Designing a minibinder against the methyltransferase TehB

The target is TehB, a putative S-adenosyl-L-methionine-dependent methyltransferase, and the sequence used here may be one domain of it. The site lies mostly across its beta strands, with some help from adjoining loops. Nothing here has been assayed: the structures and all effects on binding are a model's predictions.

Target sequence: MILSIPVHFRHTRSTPFWTRETVPQALLTHHNTKQGVYGRLSVMQGAVKYFGFASEHDTTPEMEVVIEAGHFGISPPQYWHRIELLTEDTYFNLDFFADPNEILEGKGIGQVVSS

Starting binder, 94 residues: GEVEIIIEVPNSQNKLFFQFARKFQKKYPKFAELVMRLFMLGNMADGKPFKVSKKDQKELESPDFKKIAKKFLKLLKKYFEEKGKKVNFKLIEN

Folding the sequences together gives this model.
């Protein structure tokens, strides 16, 4: 199954590019995006292993994929996941996408949001 | 007033593009980060024009950035040719 971002969603934010030394620790543990927000992880150098989970508390991933340089992976809204940087020279960033026609409230790791 | 960046690289060669951009980043870090980000956003547009943010567009229109972009594209082409590959690219101002 090919995972894609709906065509009417718009890019809302880019993160800085990260290395093993600068990657936020939160990405290396279970986390997710807010409701209605897709994430895209783009690898410029090296490789990132992506682990998807059925819930915040599952320790056994339901899916795993390696994202190599020049490619990207998609995280659907609220999907629990984490990553590993597979090489010393791994260099990547995140981009986020949301539907501009909806007012969206969501939560990530350690935050509760309601409208 | 929009700026369009067109870089036509076969998907199998995205890695080579980023290898060059990372080398270029050592001298021009702000430019390289911008172009790498825009390259990946353009890949999502699947060859269709996409709108560059007002902040990014303003930075791309600066005289220093245009000068650096021309140098980047010239050296990128040379880098691909040294590897026996072809690349097509333009920086388009609307």
């Amino acid at each position: 199954m090919i995972l894609s971002i709906p065509v009417h969603f718009r890019h809302t934010r880019s993160t800085p590019f990260w290395t093993r030394e600068t990657v936020p620790q939160a990405l290396l543990t279970h986390h997710n995006t807010k409701q209605g927000v897709y994430g895209r992880l783009s690898v410029m150098q090296g490789a990132v292993k992506y682990f998807g989970f059925a819930s915040e508390h599952d320790t056994t991933p339901e899916m795993e994929v390696v994202i190599e340089a020049g490619h990207f992976g998609i995280s659907p809204p609220q999907y629990w996941h984490r990553i590993e940087l597979l090489t010393e020279d791994t260099y990547f960033n995140l981009d986020f996408f949301a539907d501009p026609n909806e007012i969206l409230e969501g939560k990530g790791i350690g935050q509760v949001v309601s409208s | 007033g929009e700026v369009e960046i067109i870089i036509e690289v076969p998907n199998s060669q995205n890695k080579l593009f980023f290898q060059f951009a990372r080398k270029f980043q050592k001298k021009y870090p702000k430019f390289a980060e911008l172009v790498m980000r825009l390259f990946m956003l353009g890949n999502m547009a699947d060859g269709k024009p996409f709108k560059v943010s007002k902040k990014d567009q303003k930075e791309l229109e600066s005289p220093d950035f245009k000068k650096i972009a021309k140098k980047f594209l010239k050296l990128l082409k040379k880098y691909f040719e040294e590897k026996g590959k072809k690349v097509n690219f333009k920086l388009i101002e609307n």

The binder meets the site with two helices. The first faces the target's Met44, Gln45, Ala69, Gly70 and Tyr91, while the second reaches its His11, Phe17, Phe72 and Phe97. Each chain happens to have a Met44. Every step applies substitutions to the current lead, the best design so far, and is compared with it.

1. What happens with F18L + E33R? The pair comes out about level in the prediction and is not kept. In the first helix, Phe18 lies against the target's Met44 and Gly70, whereas the smaller leucine reaches only Met44. In the second, arginine rests on the target's Phe17 just as Glu33 does, despite the reversed charge. The binder's Met40 and Met44 gain some packing, so gains and losses may cancel.

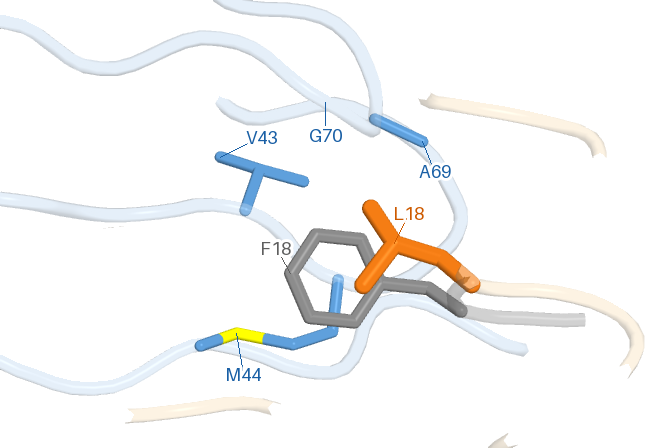
F18L, with the old side chain in gray, the new one in orange, and target Val43, Met44, Ala69 and Gly70 in blue. Each close-up shows one of several predicted models, with close polar atoms joined by dashes; the text counts only contacts that most of the models share.

2. How does N14D + R22A fare? It falls far behind in the prediction, and the model cannot place it reliably. In the current lead, the binder's Asn14 hydrogen-bonds to the backbone of target Gly70, and Arg22 bonds to target Gln45 while leaning on Tyr91. Aspartate lacks the amide's hydrogen-bond donor and alanine lacks arginine's reach, so either could be responsible.

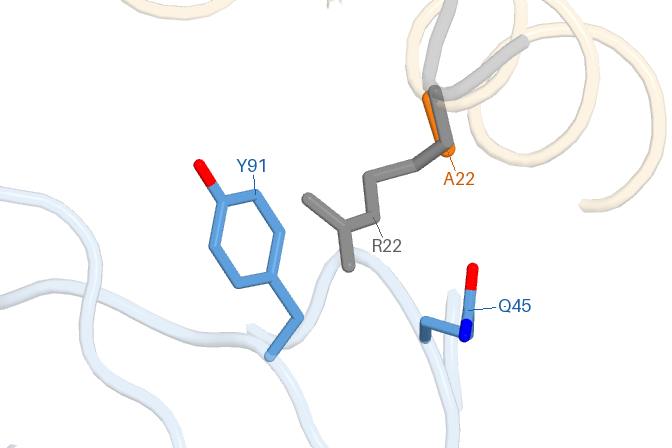
R22A near target Gln45 and Tyr91, with the variant laid onto the earlier design's pose.

3. What about F18V + Q25M, both in the first helix? This design comes out far behind, with no dependable pose. Valine is short and branched, a poor helix former that may not reach the target's Met44. Methionine cannot reproduce the hydrogen bond from Gln25 to target Tyr91. The two effects cannot be separated here.

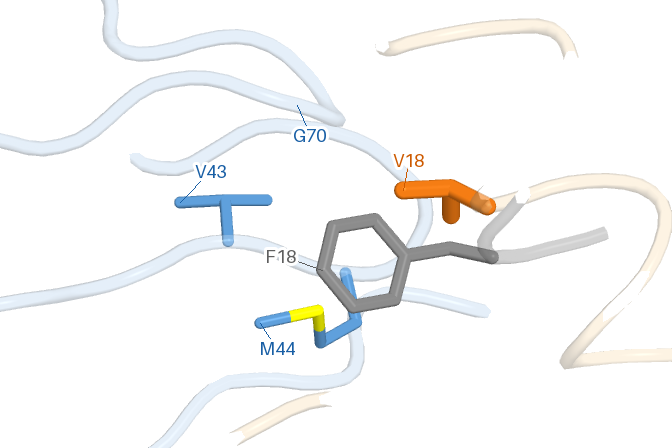
F18V beside target Val43, Met44 and Gly70.

4. Where does R22Y + R37H land? The prediction puts it far behind and leaves its placement uncertain. Arg22 had reached the target's Gln45 and Tyr91, and Arg37, in the second helix, its Ser14. Stiffer rings may be unable to follow the paths of these flexible, charged side chains.

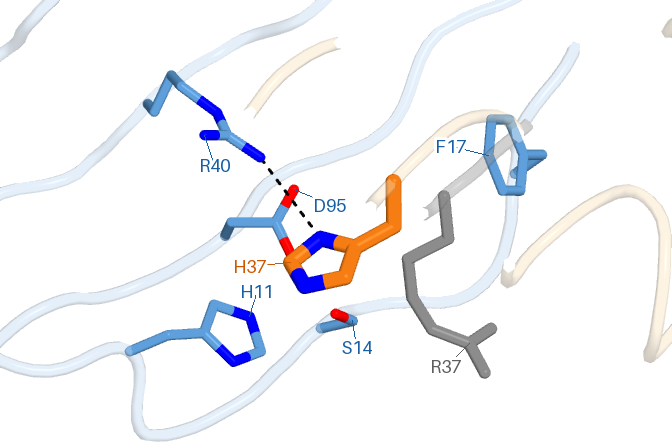
R37H among target His11, Ser14, Phe17, Arg40 and Asp95.

5. And R22A on its own? It finishes far behind, so this substitution is enough to cause a setback like that of step 2. No convincing pose remains to inspect, but a methyl group can hardly reach the target's Gln45 or cover Tyr91. A long polar side chain here probably helps to locate the first helix.

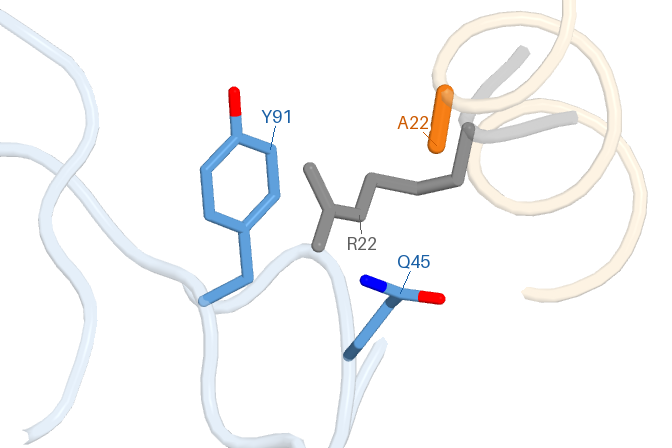
R22A facing target Gln45 and Tyr91.

6. What does Q25N do? It leaves the design far behind in the prediction, without a well-defined binding mode. Gln25 both hydrogen-bonds to the target's Tyr91 and lies against it. Asparagine offers the same amide on a chain one carbon shorter, which suggests that reach matters as well as chemistry.

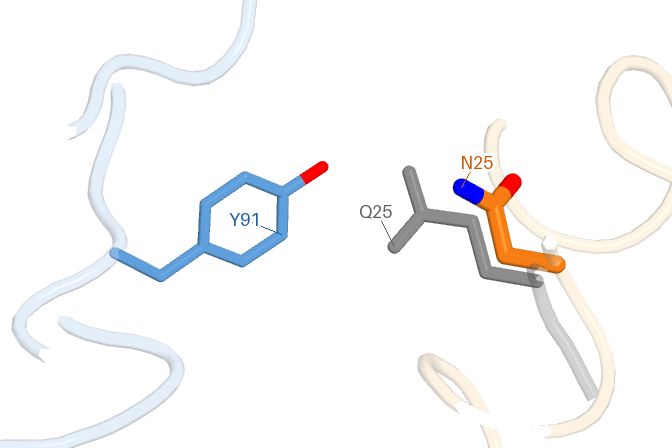
Q25N next to target Tyr91.

7. How does L41M, in the second helix, compare? It comes out ahead in the prediction and becomes the current lead. Leu41 touches the target's His11, and methionine keeps that contact while extending to Phe97. Its longer, unbranched chain seems suited to spanning these rings. Elsewhere, the binder's Arg37 meets target Phe17, and its Met40 gains packing against target Gly70 and His71 but loses a backbone hydrogen bond to target Arg40.

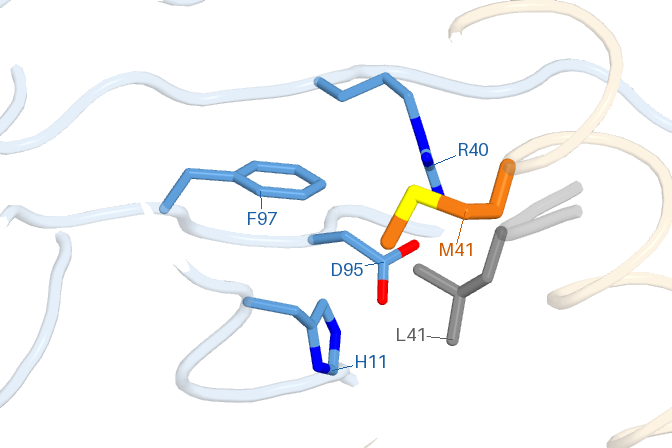
L41M with target His11, Arg40, Asp95 and Phe97.

8. What follows from R22E + Q25R? The pair comes out behind and is set aside. Both new side chains hydrogen-bond to the target's Tyr91 and rest against it, but the bond to Gln45 is gone, which may explain the loss. A pose does survive without Arg22, perhaps because long polar residues still engage the tyrosine.

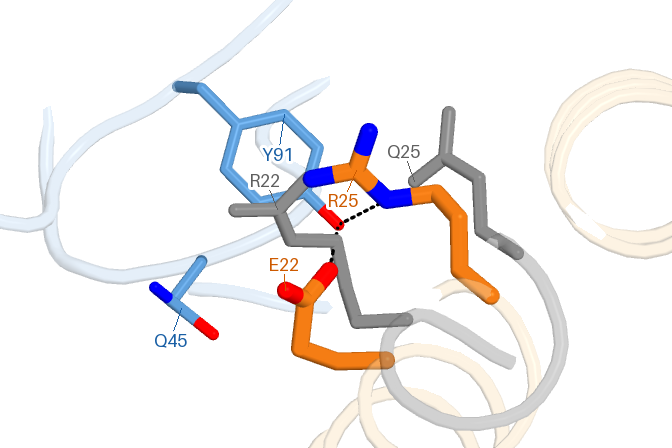
R22E + Q25R opposite target Gln45 and Tyr91.

9. What is the effect of K15N + F18Q? The design drops far behind, and its position on the target becomes unclear. Lys15 had covered target Ala69, and Phe18 target Met44 and Gly70. Polar amides are plausibly poor replacements for a hydrocarbon stem and a ring on this largely nonpolar patch, though neither substitution is tested alone.

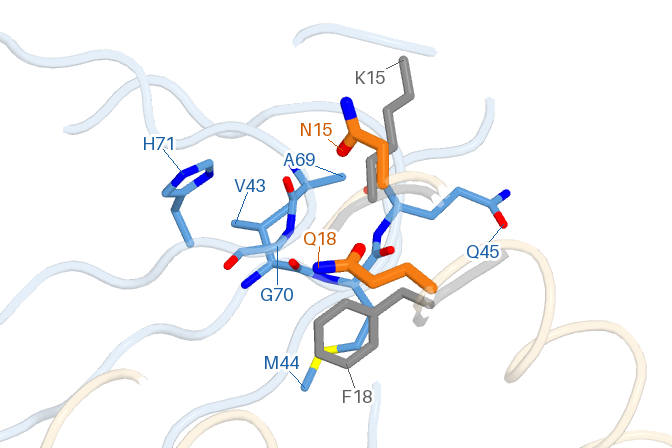
K15N + F18Q near target Met44, Ala69 and Gly70, with the variant laid onto the earlier design's pose.

10. How does the second helix take M36W + M40T? In the prediction this pair is far behind, with no trustworthy pose. In the current lead, Met36 sits against the target's Phe17 and Met44, while Met40 spreads over its Ser42, Gly70, His71 and Phe72. Tryptophan adds rigid bulk and threonine removes reach, and this step alone cannot say which matters.

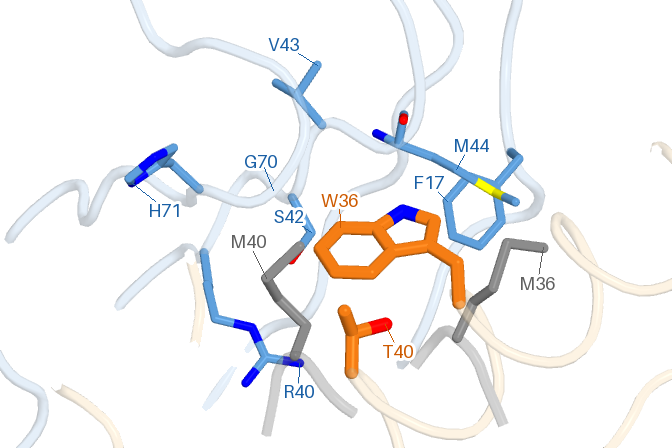
M36W + M40T amid target Phe17, Ser42, Met44, Gly70 and His71.

11. What if the substitution is M41I? It comes out behind, so methionine stays. Isoleucine keeps the target's His11 but loses Phe97, and the binder's Met36 and Met40 also shed packing. Leucine and isoleucine are both hydrophobic, yet both miss Phe97, so methionine's advantage probably lies in length and flexibility.

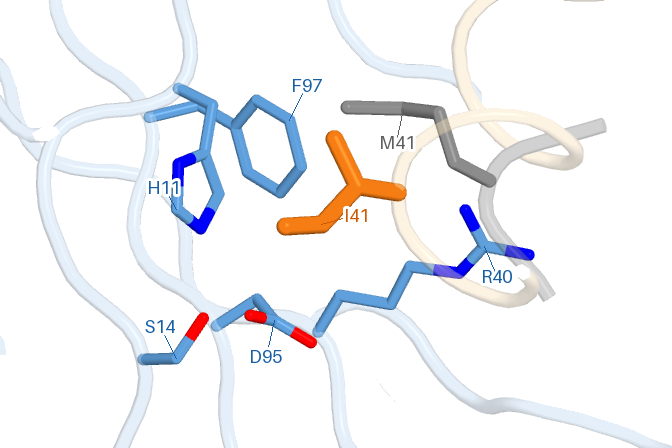
M41I with target His11, Ser14, Arg40, Asp95 and Phe97.

12. Where does F18W + M41D leave the design? It ends far behind in the prediction, with no reliable docking. Tryptophan may be too large for the place Phe18 occupies over target Met44 and Gly70. Aspartate puts a short, charged group where methionine had spanned target His11 and Phe97, close to the like-charged Asp95. Either or both could be at fault.

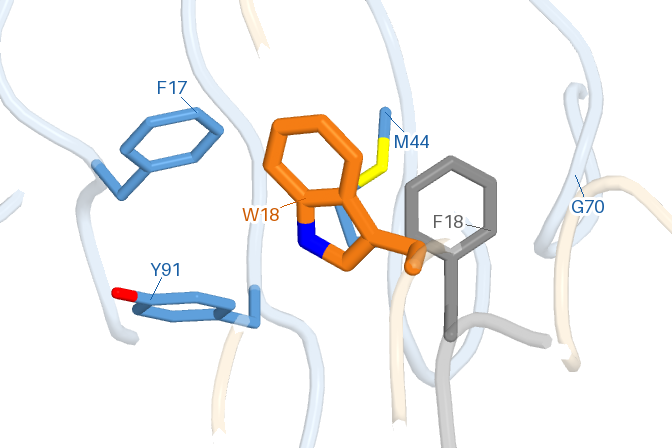
F18W beside target Phe17, Met44, Gly70 and Tyr91.

13. What does V52L bring? The prediction is essentially unchanged, and valine is retained. This position is in the binder's second strand, where neither side chain makes a lasting contact with the target, so a conservative exchange presumably has little to act on.

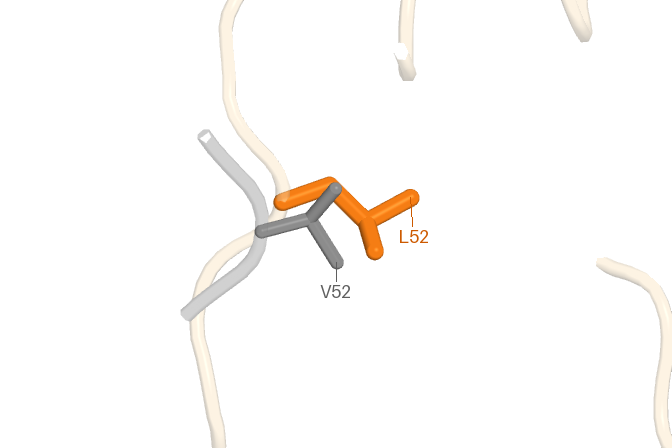
V52L, with no target residue close enough to be drawn.

14. How does N43S + M44Y turn out? It comes out behind the current lead. In the second helix, Asn43 only grazes target Gly70 and Phe72, and serine grazes just Phe72. Tyrosine keeps the contacts of the binder's Met44 with target Ile5, Arg40 and Phe97 but loses Phe72, while the binder's Met40 parts from Gly70 and His71. A rigid ring may fit this surface less well, though the serine could contribute.

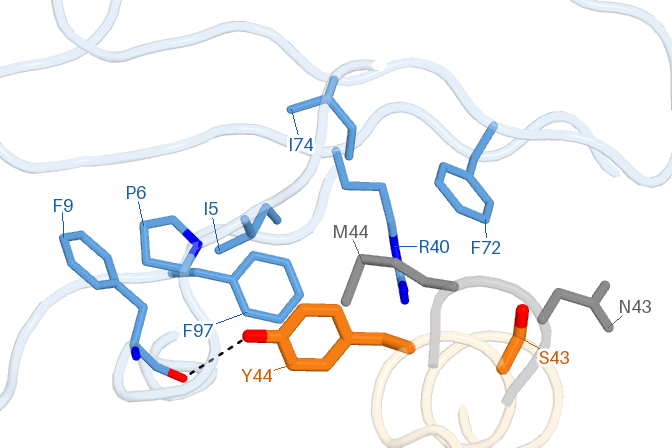
N43S + M44Y among target Ile5, Arg40, Phe72 and Phe97.

15. And what of Q57K? It draws about level in the prediction and is not carried forward. Neither glutamine nor lysine at this third-helix position touches the target consistently, so the added charge apparently finds no partner there.

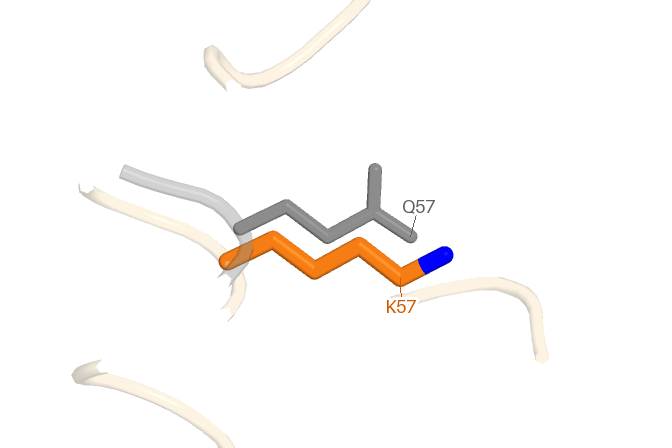
Q57K, with no target residue near enough to be shown.

16. What comes of M40T + K90E? This pair comes out far ahead in the prediction, and both substitutions join Met41 in the current lead. Thr40 gives up methionine's spread over target Ser42, Gly70, His71 and Phe72 and sits against target Met44. The binder's own Met44 picks up Ser42 and Gly70, and its Met36 trades target Met44 for Tyr91. Gln25 stops packing against Tyr91, and Arg37 leaves target Phe17. A smaller residue at position 40 may let the second helix settle more favorably. Position 90, in the third strand, has no steady target contact before or after, but its share cannot be separated out. In hindsight, tryptophan looks the likelier problem in step 10.

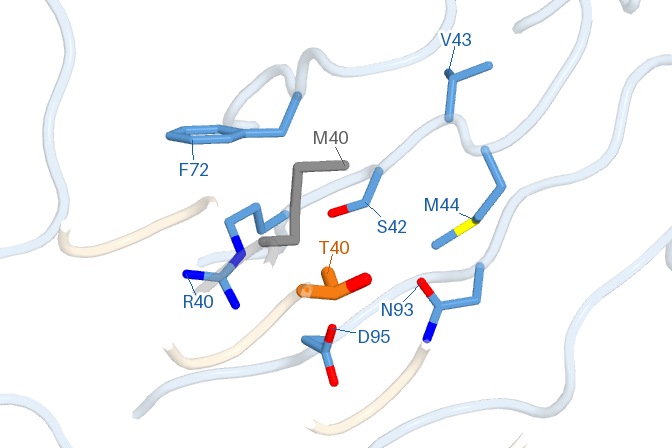
M40T facing target Arg40, Ser42, Met44 and Phe72.

17. What does the model make of F18Y? It comes out ahead in the prediction and is kept. Tyrosine covers the target's Met44 and Gly70 as phenylalanine does, and the binder's Met44 gains a contact with target His71. The added hydroxyl shows no hydrogen bond to the target, so the contacts do not clearly explain the gain.

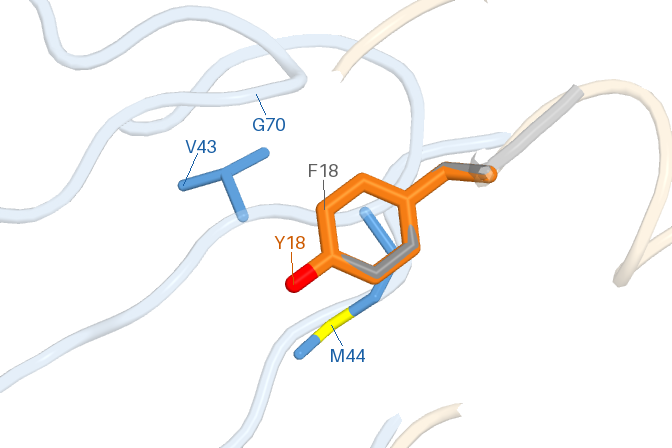
F18Y beside target Val43, Met44 and Gly70.

The best design overall carries F18Y + M40T + L41M + K90E. It is far ahead of the start in the prediction, and its interface is modelled with confidence.

Final sequence: GEVEIIIEVPNSQNKLFYQFARKFQKKYPKFAELVMRLFTMGNMADGKPFKVSKKDQKELESPDFKKIAKKFLKLLKKYFEEKGKKVNFELIEN

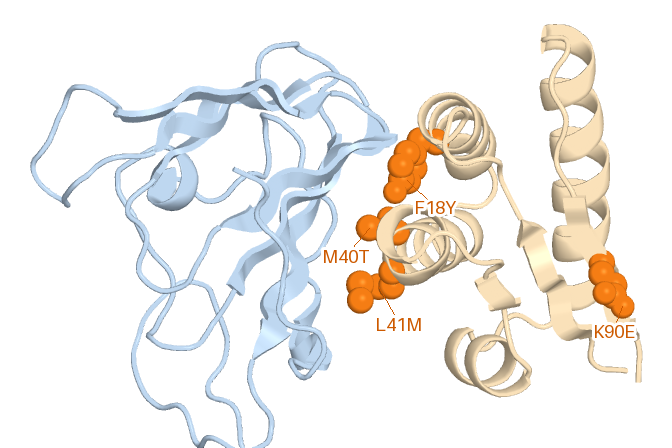
The final complex, with the target in pale blue, the binder in pale orange and the side chains that differ from the start as orange spheres.

So what does this target want from a binder? Along the first helix, the predictions favor long polar side chains, with Arg22 reaching the target's Gln45 and Tyr91 and Gln25 bonding to Tyr91. Shortening either alone, to alanine and asparagine respectively, is very costly. Over target Met44 and Gly70 they favor tyrosine at position 18, ahead of phenylalanine. Leucine appears tolerated, while valine, glutamine and tryptophan occur only in pairs that fall far behind. The binder's Asn14 and Lys15 remain against target Gly70 and Ala69, though neither is tested alone.

Along the second helix, the predictions favor flexible nonpolar side chains against the target's rings: Met36 on Phe17 and Tyr91, Met41 between His11 and Phe97, and the binder's Met44 on His71 and Phe72. Among them they favor a small threonine at position 40, at least in company with Glu90. They argue against leucine or isoleucine at binder position 41 and, less certainly because the substitutions came in pairs, against aspartate there or bulky aromatics at positions 36 and 44.